A phenylalanine sits on an exposed strand of our target, close to a loop that carries a proline. The protein is a dinitrogenase iron-molybdenum cofactor biosynthesis protein from unclassified Methanomassiliicoccales.

Here is the target sequence: MVRLLVTAEGPTLDDLVEEDFGHARFLIVVDPETWEFEAHENIKKQTDMGHGIMTAENVARLKPDVVLTGYAGEHGRMKMQDLGIRMIMDEEGTVRDAVNGYIRRHLKK

And here is our starting minibinder, 67 residues long: MRYSDDLTLVLIRKRRLPDGNAELTFAFRRNDDPDDIVVVTMSDGYPPDVSGATIAEAARKAAALLQ

This is the structural model for those sequences.
């Protein structure tokens, strides 16, 4: 069972993937086999480290196996690498679209 | 996401129940008391979806619980 996390502009599967990882409004954890999901507000704090690092830390708390997102800047990418979390960038469309794309590429036999 | 003047949506959870229906859970934070979380649970038929109307219904129920 794979825990997918999608950065999103809103809290539902029909909302768009967030094009900027560090400024994602919601973090949506999806089980691609059952389509159960949890949409979490991405809590933003003032920090010297920037939004990408903050988002990566929030993502890590949700313990995803793979993250689907739009663009991620260097600091967010490096933080995700340091945390050992696989991140697929340049996803477009709705959250549902991104998850379906992952299923086609990685889960269908 | 700020859903109304009083409430901010902080969580939606959709879980499949053993009977094939879904349990929907919504958590809202009061905007003037961030430690105050209101949770609304709703059941939905198969296959359930969560829309803006669904969230609005949950928010209305949450607001009623605070009165």
């Amino acid at each position: 069972m794979v825990r997918l996390l999608v950065t999103a502009e809103g809290p539902t599967l029909d909302d768009l993937v967030e094009e900027d990882f560090g400024h994602a409004r919601f973090l949506i954890v999806v089980d691609p086999e059952t389509w159960e999901f949890e949409a979490h507000e991405n809590i933003k704090k003032q920090t010297d480290m920037g939004h990408g690092i903050m988002t990566a830390e929030n993502v890590a708390r949700l313990k995803p196996d793979v993250v689907l997102t739009g663009y991620a800047g260097e600091h967010g990418r490096m933080k995700m690498q340091d945390l050992g979390i696989r991140m697929i960038m340049d996803e477009e469309g709705t959250v549902r679209d991104a998850v379906n794309g992952y299923i086609r590429r990685h889960l269908k036999k | 996401m700020r859903y109304s003047d009083d409430l901010t949506l902080v969580l939606i959870r959709k879980r499949r129940l053993p009977d094939g229906n879904a349990e929907l859970t919504f958590a809202f934070r009061r905007n003037d008391d961030p430690d105050d979380i209101v949770v609304v649970t709703m059941s939905d038929g198969y296959p359930p979806d969560v829309s803006g109307a669904t969230i609005a219904e949950a928010a209305r129920k949450a607001a009623a619980l605070l009165q």

All structures and outcomes here are computed rather than measured, so real binding may differ.

The binder's first strand pairs with the target's: binder Val10, Ile12 and Lys14 make backbone hydrogen bonds with target Glu41, Ala39 and Phe37, respectively. Every change is made in the binder, and each variant is built on the best design so far, the parent.

We begin with M1T+I55F. Binder Met1 rests on target Pro11 and Phe26, while Ile55, in the binder's helix, grazes target Pro11 and Thr12. When these changes enter the parent, predicted binding declines sharply. Phe55 reaches target Thr12 and Phe37, but Thr1 holds nothing, so losing methionine's long hydrophobic chain may be the cost.

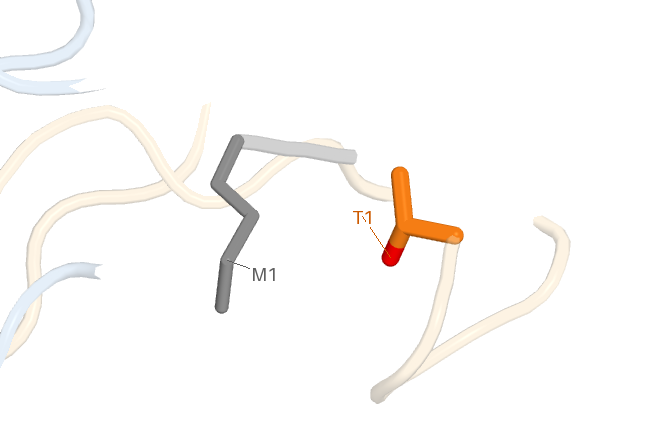
M1T, with the old binder overlaid on the new pose, old side chain gray and new orange; target residues, otherwise blue, are too distant to appear. Dashes in these pictures mark polar contacts in a single prediction; the text follows the consensus of the predictions, so the two can differ.

In I12Y+I55T, binder Ile12 starts against target Pro11 and Phe37, and Ile55 at the fringe of the target loop. Relative to the parent, the modelled interaction is weaker. Tyr12 adds target Thr12, but Thr55 has no lasting contact and binder Val50 leaves target Phe37. Tyrosine may be too bulky here.

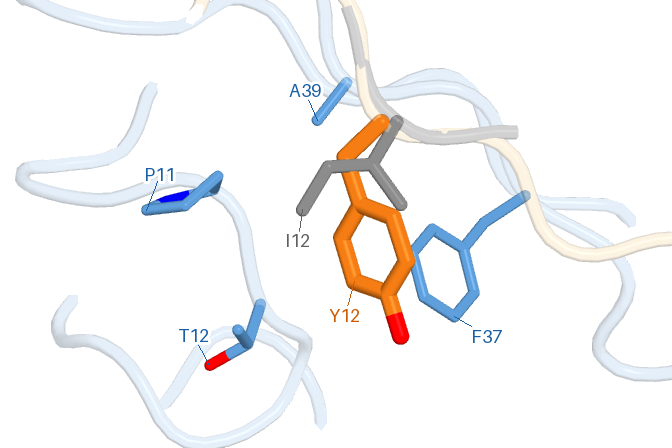
I12Y beside target Pro11, Thr12, Phe37 and Ala39.

L11S+D49E replaces a strand leucine lying on target His40 and a loop aspartate skimming target Arg96. According to the structural model, binding decreases. Glu49 stays marginal, Ser11 hardly reaches the target, and binder Val10 stops leaning on target Glu41. Looser packing along the strand could be responsible.

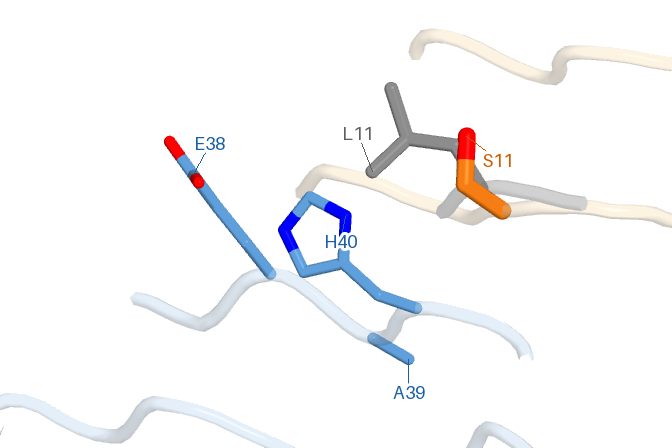
L11S with target Glu38, Ala39 and His40.

L11F+I12V changes two strand neighbours, one on target His40, the other on target Pro11 and Phe37. For this variant, binding is predicted to improve, and it becomes the parent. Phe11 spans target Glu38 and His40, while Val12 keeps isoleucine's partners. Either the broader ring or a neater fit of valine could explain it.

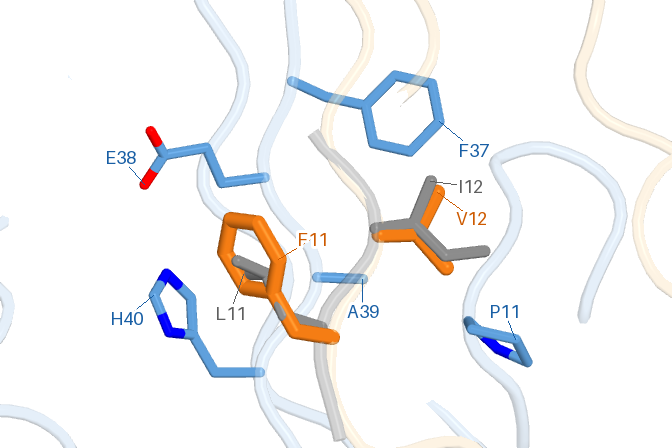
L11F+I12V among target Pro11, Phe37, Glu38, Ala39 and His40.

Now take K14M+A56M. Binder Lys14 lies on target Phe37, and Ala56, in the binder's helix, has no steady partner. With this pair, the binder is expected to grip better, and we carry both forward. Met14 keeps lysine's contacts, Met56 covers target Pro11 and Thr12, and the backbone of binder Gly52 bonds to target Asp14. The longer side chain plausibly anchors the helix on the target loop.

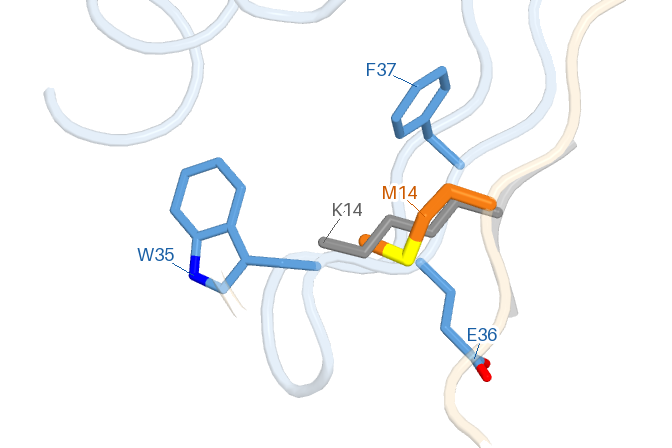
K14M beside target Trp35, Glu36 and Phe37.

In L9V+F11Y+M14V+S51Y, binder Phe11 and Met14 start on the target strand, while Leu9 brushes target Pro11 and Phe26, and Ser51 target Asp14. When these enter the parent, computed binding falls steeply. Tyr51 finds target Phe37, but binder Val12 loses it, and target Glu38 loses both the ring's cover and its salt bridge to binder Arg13. Perhaps the loop tyrosine disturbs the existing packing.

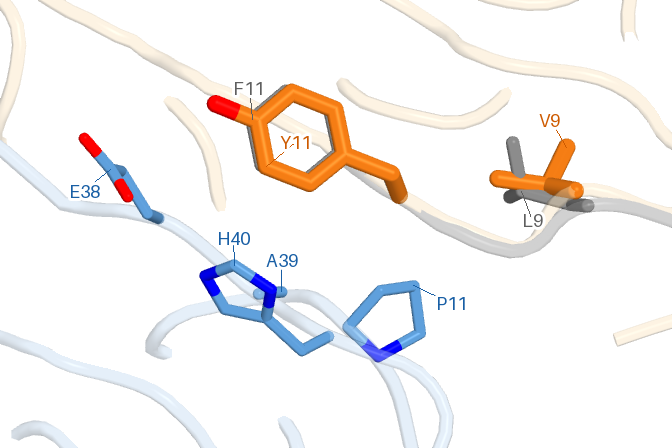
L9V+F11Y with target Pro11, Glu38, Ala39 and His40.

R16P+Q67E replaces an arginine hydrogen-bonded to target Thr34 and Glu36, and a terminal glutamine with no partner. Relative to the parent, the predicted interaction weakens. Pro16 rests on target Glu36 without either bond, and the binder's helix loses some hold on the target loop. Proline cannot donate hydrogen bonds, though that need not be the cause.

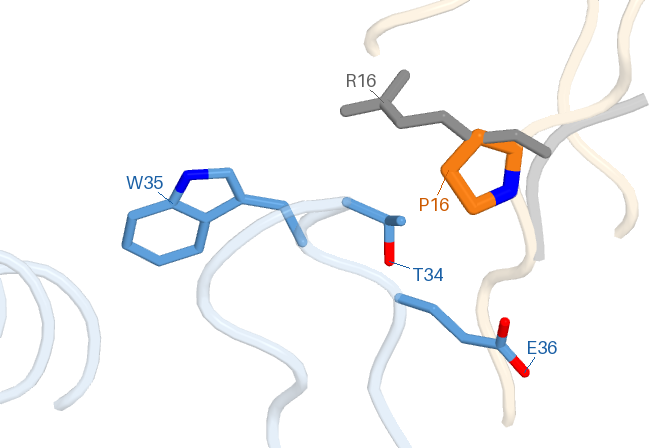
R16P beside target Thr34, Trp35 and Glu36.

F11A+V12I+M14S+I55V alters strand residues covering target Pro11, Phe37, Glu38 and His40, plus the helix isoleucine on target Thr12 and Phe37. According to the model, binding decreases greatly. Ile12 keeps valine's partners and Ser14 adds a hydrogen bond to the target backbone, but Ala11 and Val55 scarcely reach across. The added bond apparently cannot repay the lost packing.

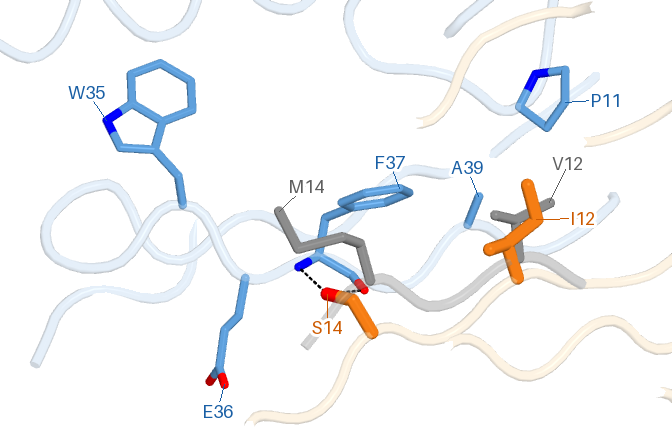
V12I+M14S among target Pro11, Trp35, Glu36, Phe37 and Ala39.

In M14G+D19N+N21G+Q67E, only the methionine starts with a steady partner, target Phe37. For this variant, predicted binding deteriorates badly. Gly14 preserves the backbone pairing but has no side chain to cover the ring. Glycine also favours strands poorly, which may contribute, although the other changes could affect the fold.

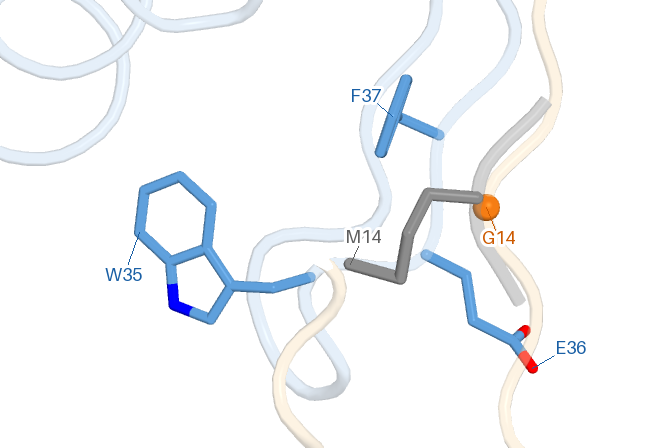
M14G with target Trp35, Glu36 and Phe37.

M1Q+V12I+M14K+V50P changes residues covering target Pro11, Phe26 and Phe37, and a loop valine near target Arg96. With these, the modelled grip is worse. Ile12 and Lys14 retain their positions' contacts and Pro50 meets target Phe37, but Gln1 loses target Pro11, and binder Ile55 loses its packing. A looser terminus and helix may be the reason.

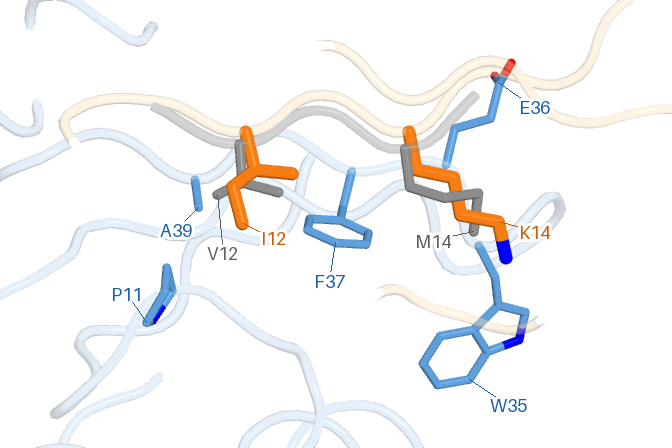
V12I+M14K among target Pro11, Trp35, Glu36, Phe37 and Ala39.

V10Y+V12F replaces strand valines, the first on target Glu41, the second on target Pro11 and Phe37. When both rings are introduced, expected binding declines. Tyr10 keeps its partner, but Phe12 loses target Pro11, and binder Ile55 loses target Phe37. Again, binder position 12 seems short of room.

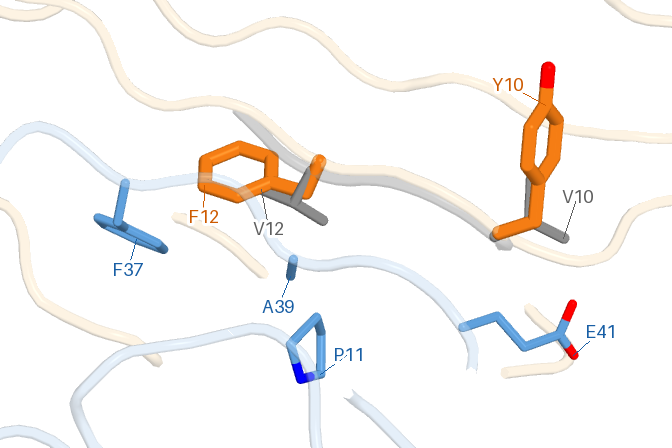
V10Y+V12F with target Pro11, Phe37, Ala39 and Glu41.

Consider F11A+S51T, where the binder's ring covers target Glu38 and His40 and its serine grazes target Asp14. Relative to the parent, the computed interaction is neither clearly stronger nor weaker. Both new residues make only glancing contact, and binder Arg13 loses its salt bridge. So the ring and that bridge both look dispensable.

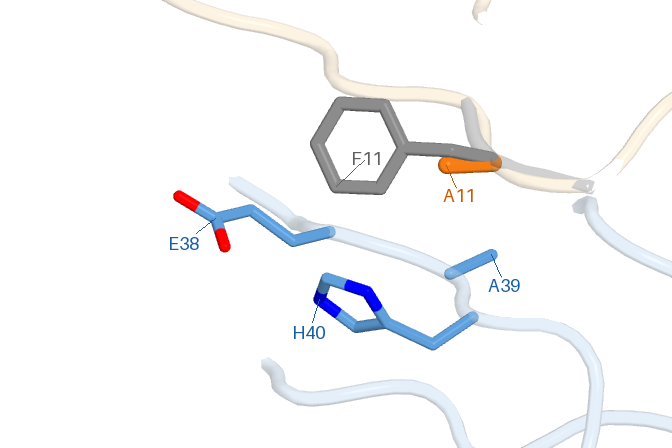
F11A beside target Glu38, Ala39 and His40.

In L9F+M56V, the strand leucine just brushes target Pro11 and Phe26, and the helix methionine covers target Pro11 and Thr12. The model has binding decreasing sharply. Phe9 gains target Phe26 and Glu41, but Val56 falls out of contact and binder Val12 loses its packing. Valine may be too short, or the new ring may shift the strand.

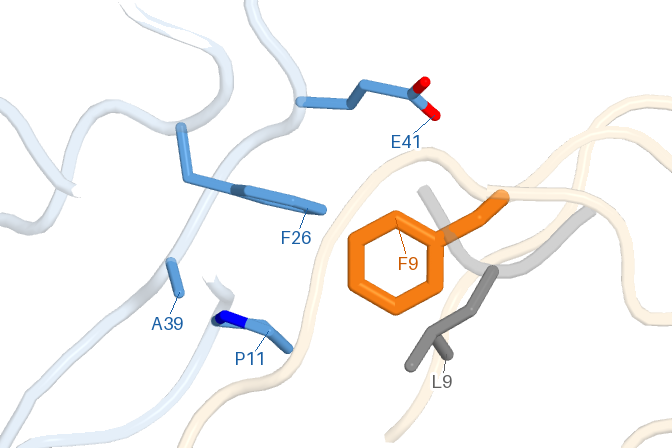
L9F among target Pro11, Phe26, Ala39 and Glu41.

In Y3I+R16P+R30D+Y46F, only binder Arg16 starts in steady contact, bonding to target Thr34 and Glu36. For this variant, modelled binding improves, giving us a new parent. Pro16 settles on target Glu36, and the other new residues stay off the interface. The same proline appeared in a losing variant, so the contacts don't explain this gain.

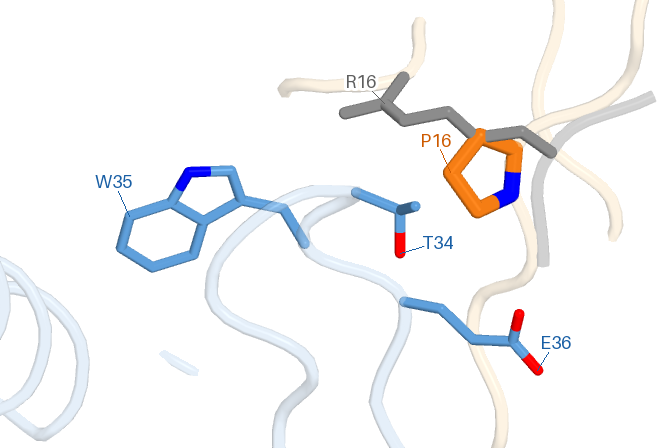
R16P with target Thr34, Trp35 and Glu36.

R13K+M14R+P16A+M56E replaces strand residues on target Glu38, Phe37 and Glu36, and the methionine on the target loop. With these, the binder is predicted to grip worse. The new strand residues keep those partners, but Glu56 loses target Pro11 and Thr12. A charged side chain probably suits that largely nonpolar patch poorly.

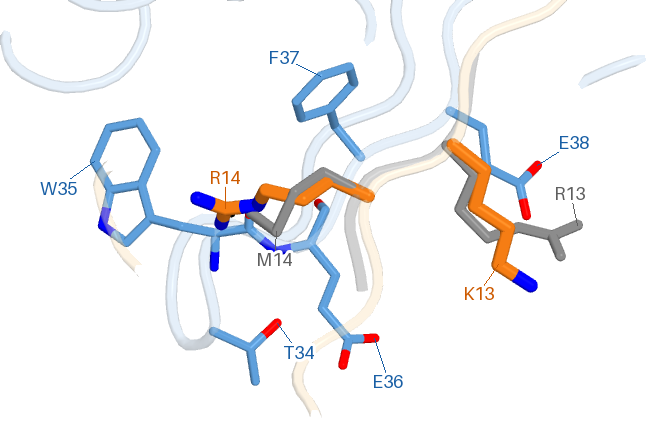
R13K+M14R along target Thr34, Trp35, Glu36, Phe37 and Glu38.

F11L+M14K restores starting residues in place of the ring on target Glu38 and His40 and the methionine on target Phe37. When they enter the parent, predicted binding holds about steady. Leu11 touches only lightly, while Lys14 covers target Phe37 and bonds to the backbone of target Trp35. This hints that the earlier gains owed more to I12V and A56M.

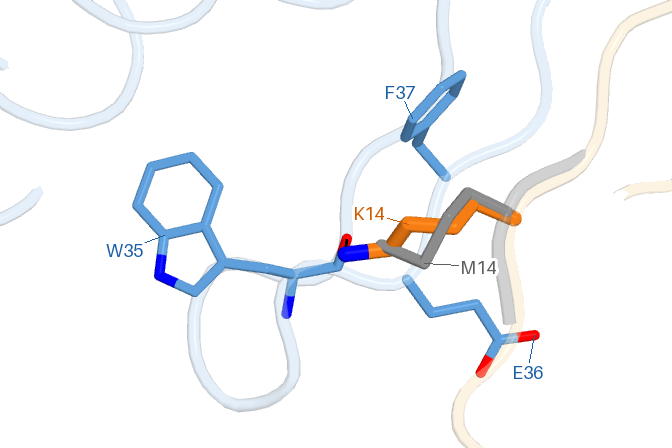
M14K beside target Trp35, Glu36 and Phe37.

R13L+M56H changes the arginine bridging to target Glu38 and the methionine over target Pro11 and Thr12. Relative to the parent, the expected interaction is much the same, and the parent stays. Leu13 turns to target Glu36, and His56 keeps methionine's partners, suggesting that a ring can cover this loop too.

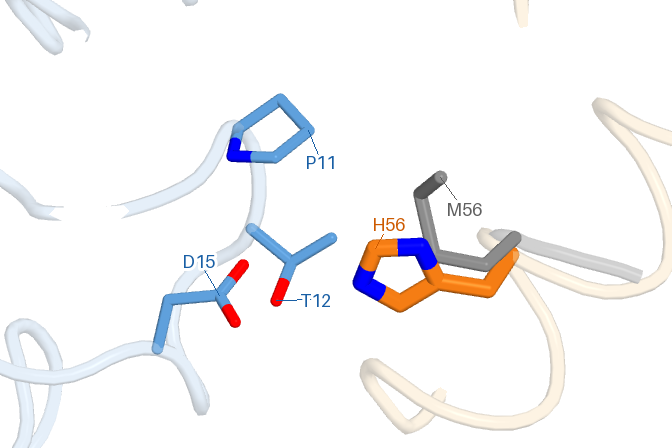
M56H with target Pro11, Thr12 and Asp15.

Our best design therefore carries Y3I+L11F+I12V+K14M+R16P+R30D+Y46F+A56M. It is predicted to bind far better than the start, with a confidently modelled interface.

Here is its sequence: MRISDDLTLVFVRMRPLPDGNAELTFAFRDNDDPDDIVVVTMSDGFPPDVSGATIMEAARKAAALLQ

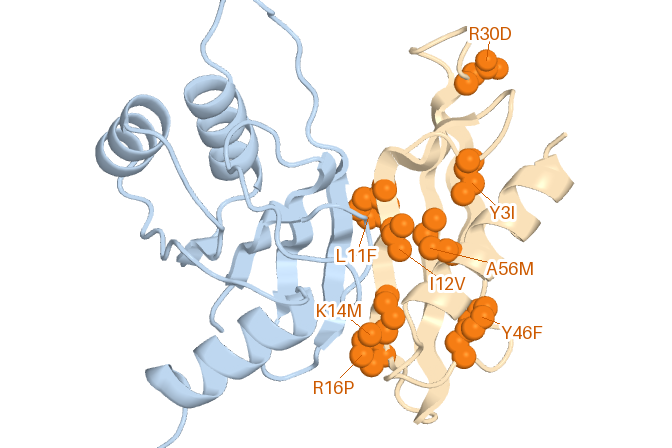
The final complex, target pale blue and binder pale orange, with side chains that differ from the start as orange spheres.

So what does this target want? The predictions favour a strand whose positions 10, 12 and 14 pair with the backbone of target Glu41, Ala39 and Phe37. They favour compact valine at binder position 12, and a long chain, methionine or lysine, at 14 to cover target Phe37. Around the target's Pro11 loop, they favour binder Met1, Ile55, and methionine or histidine at 56. Binder positions 11 and 13 look more forgiving.

Since changes always came in groups, the warnings are inferences: in the binder, avoid aromatic rings at 12, glycine or short side chains at 14, polar replacements for Met1, smaller residues at 55, and short or acidic ones at 56.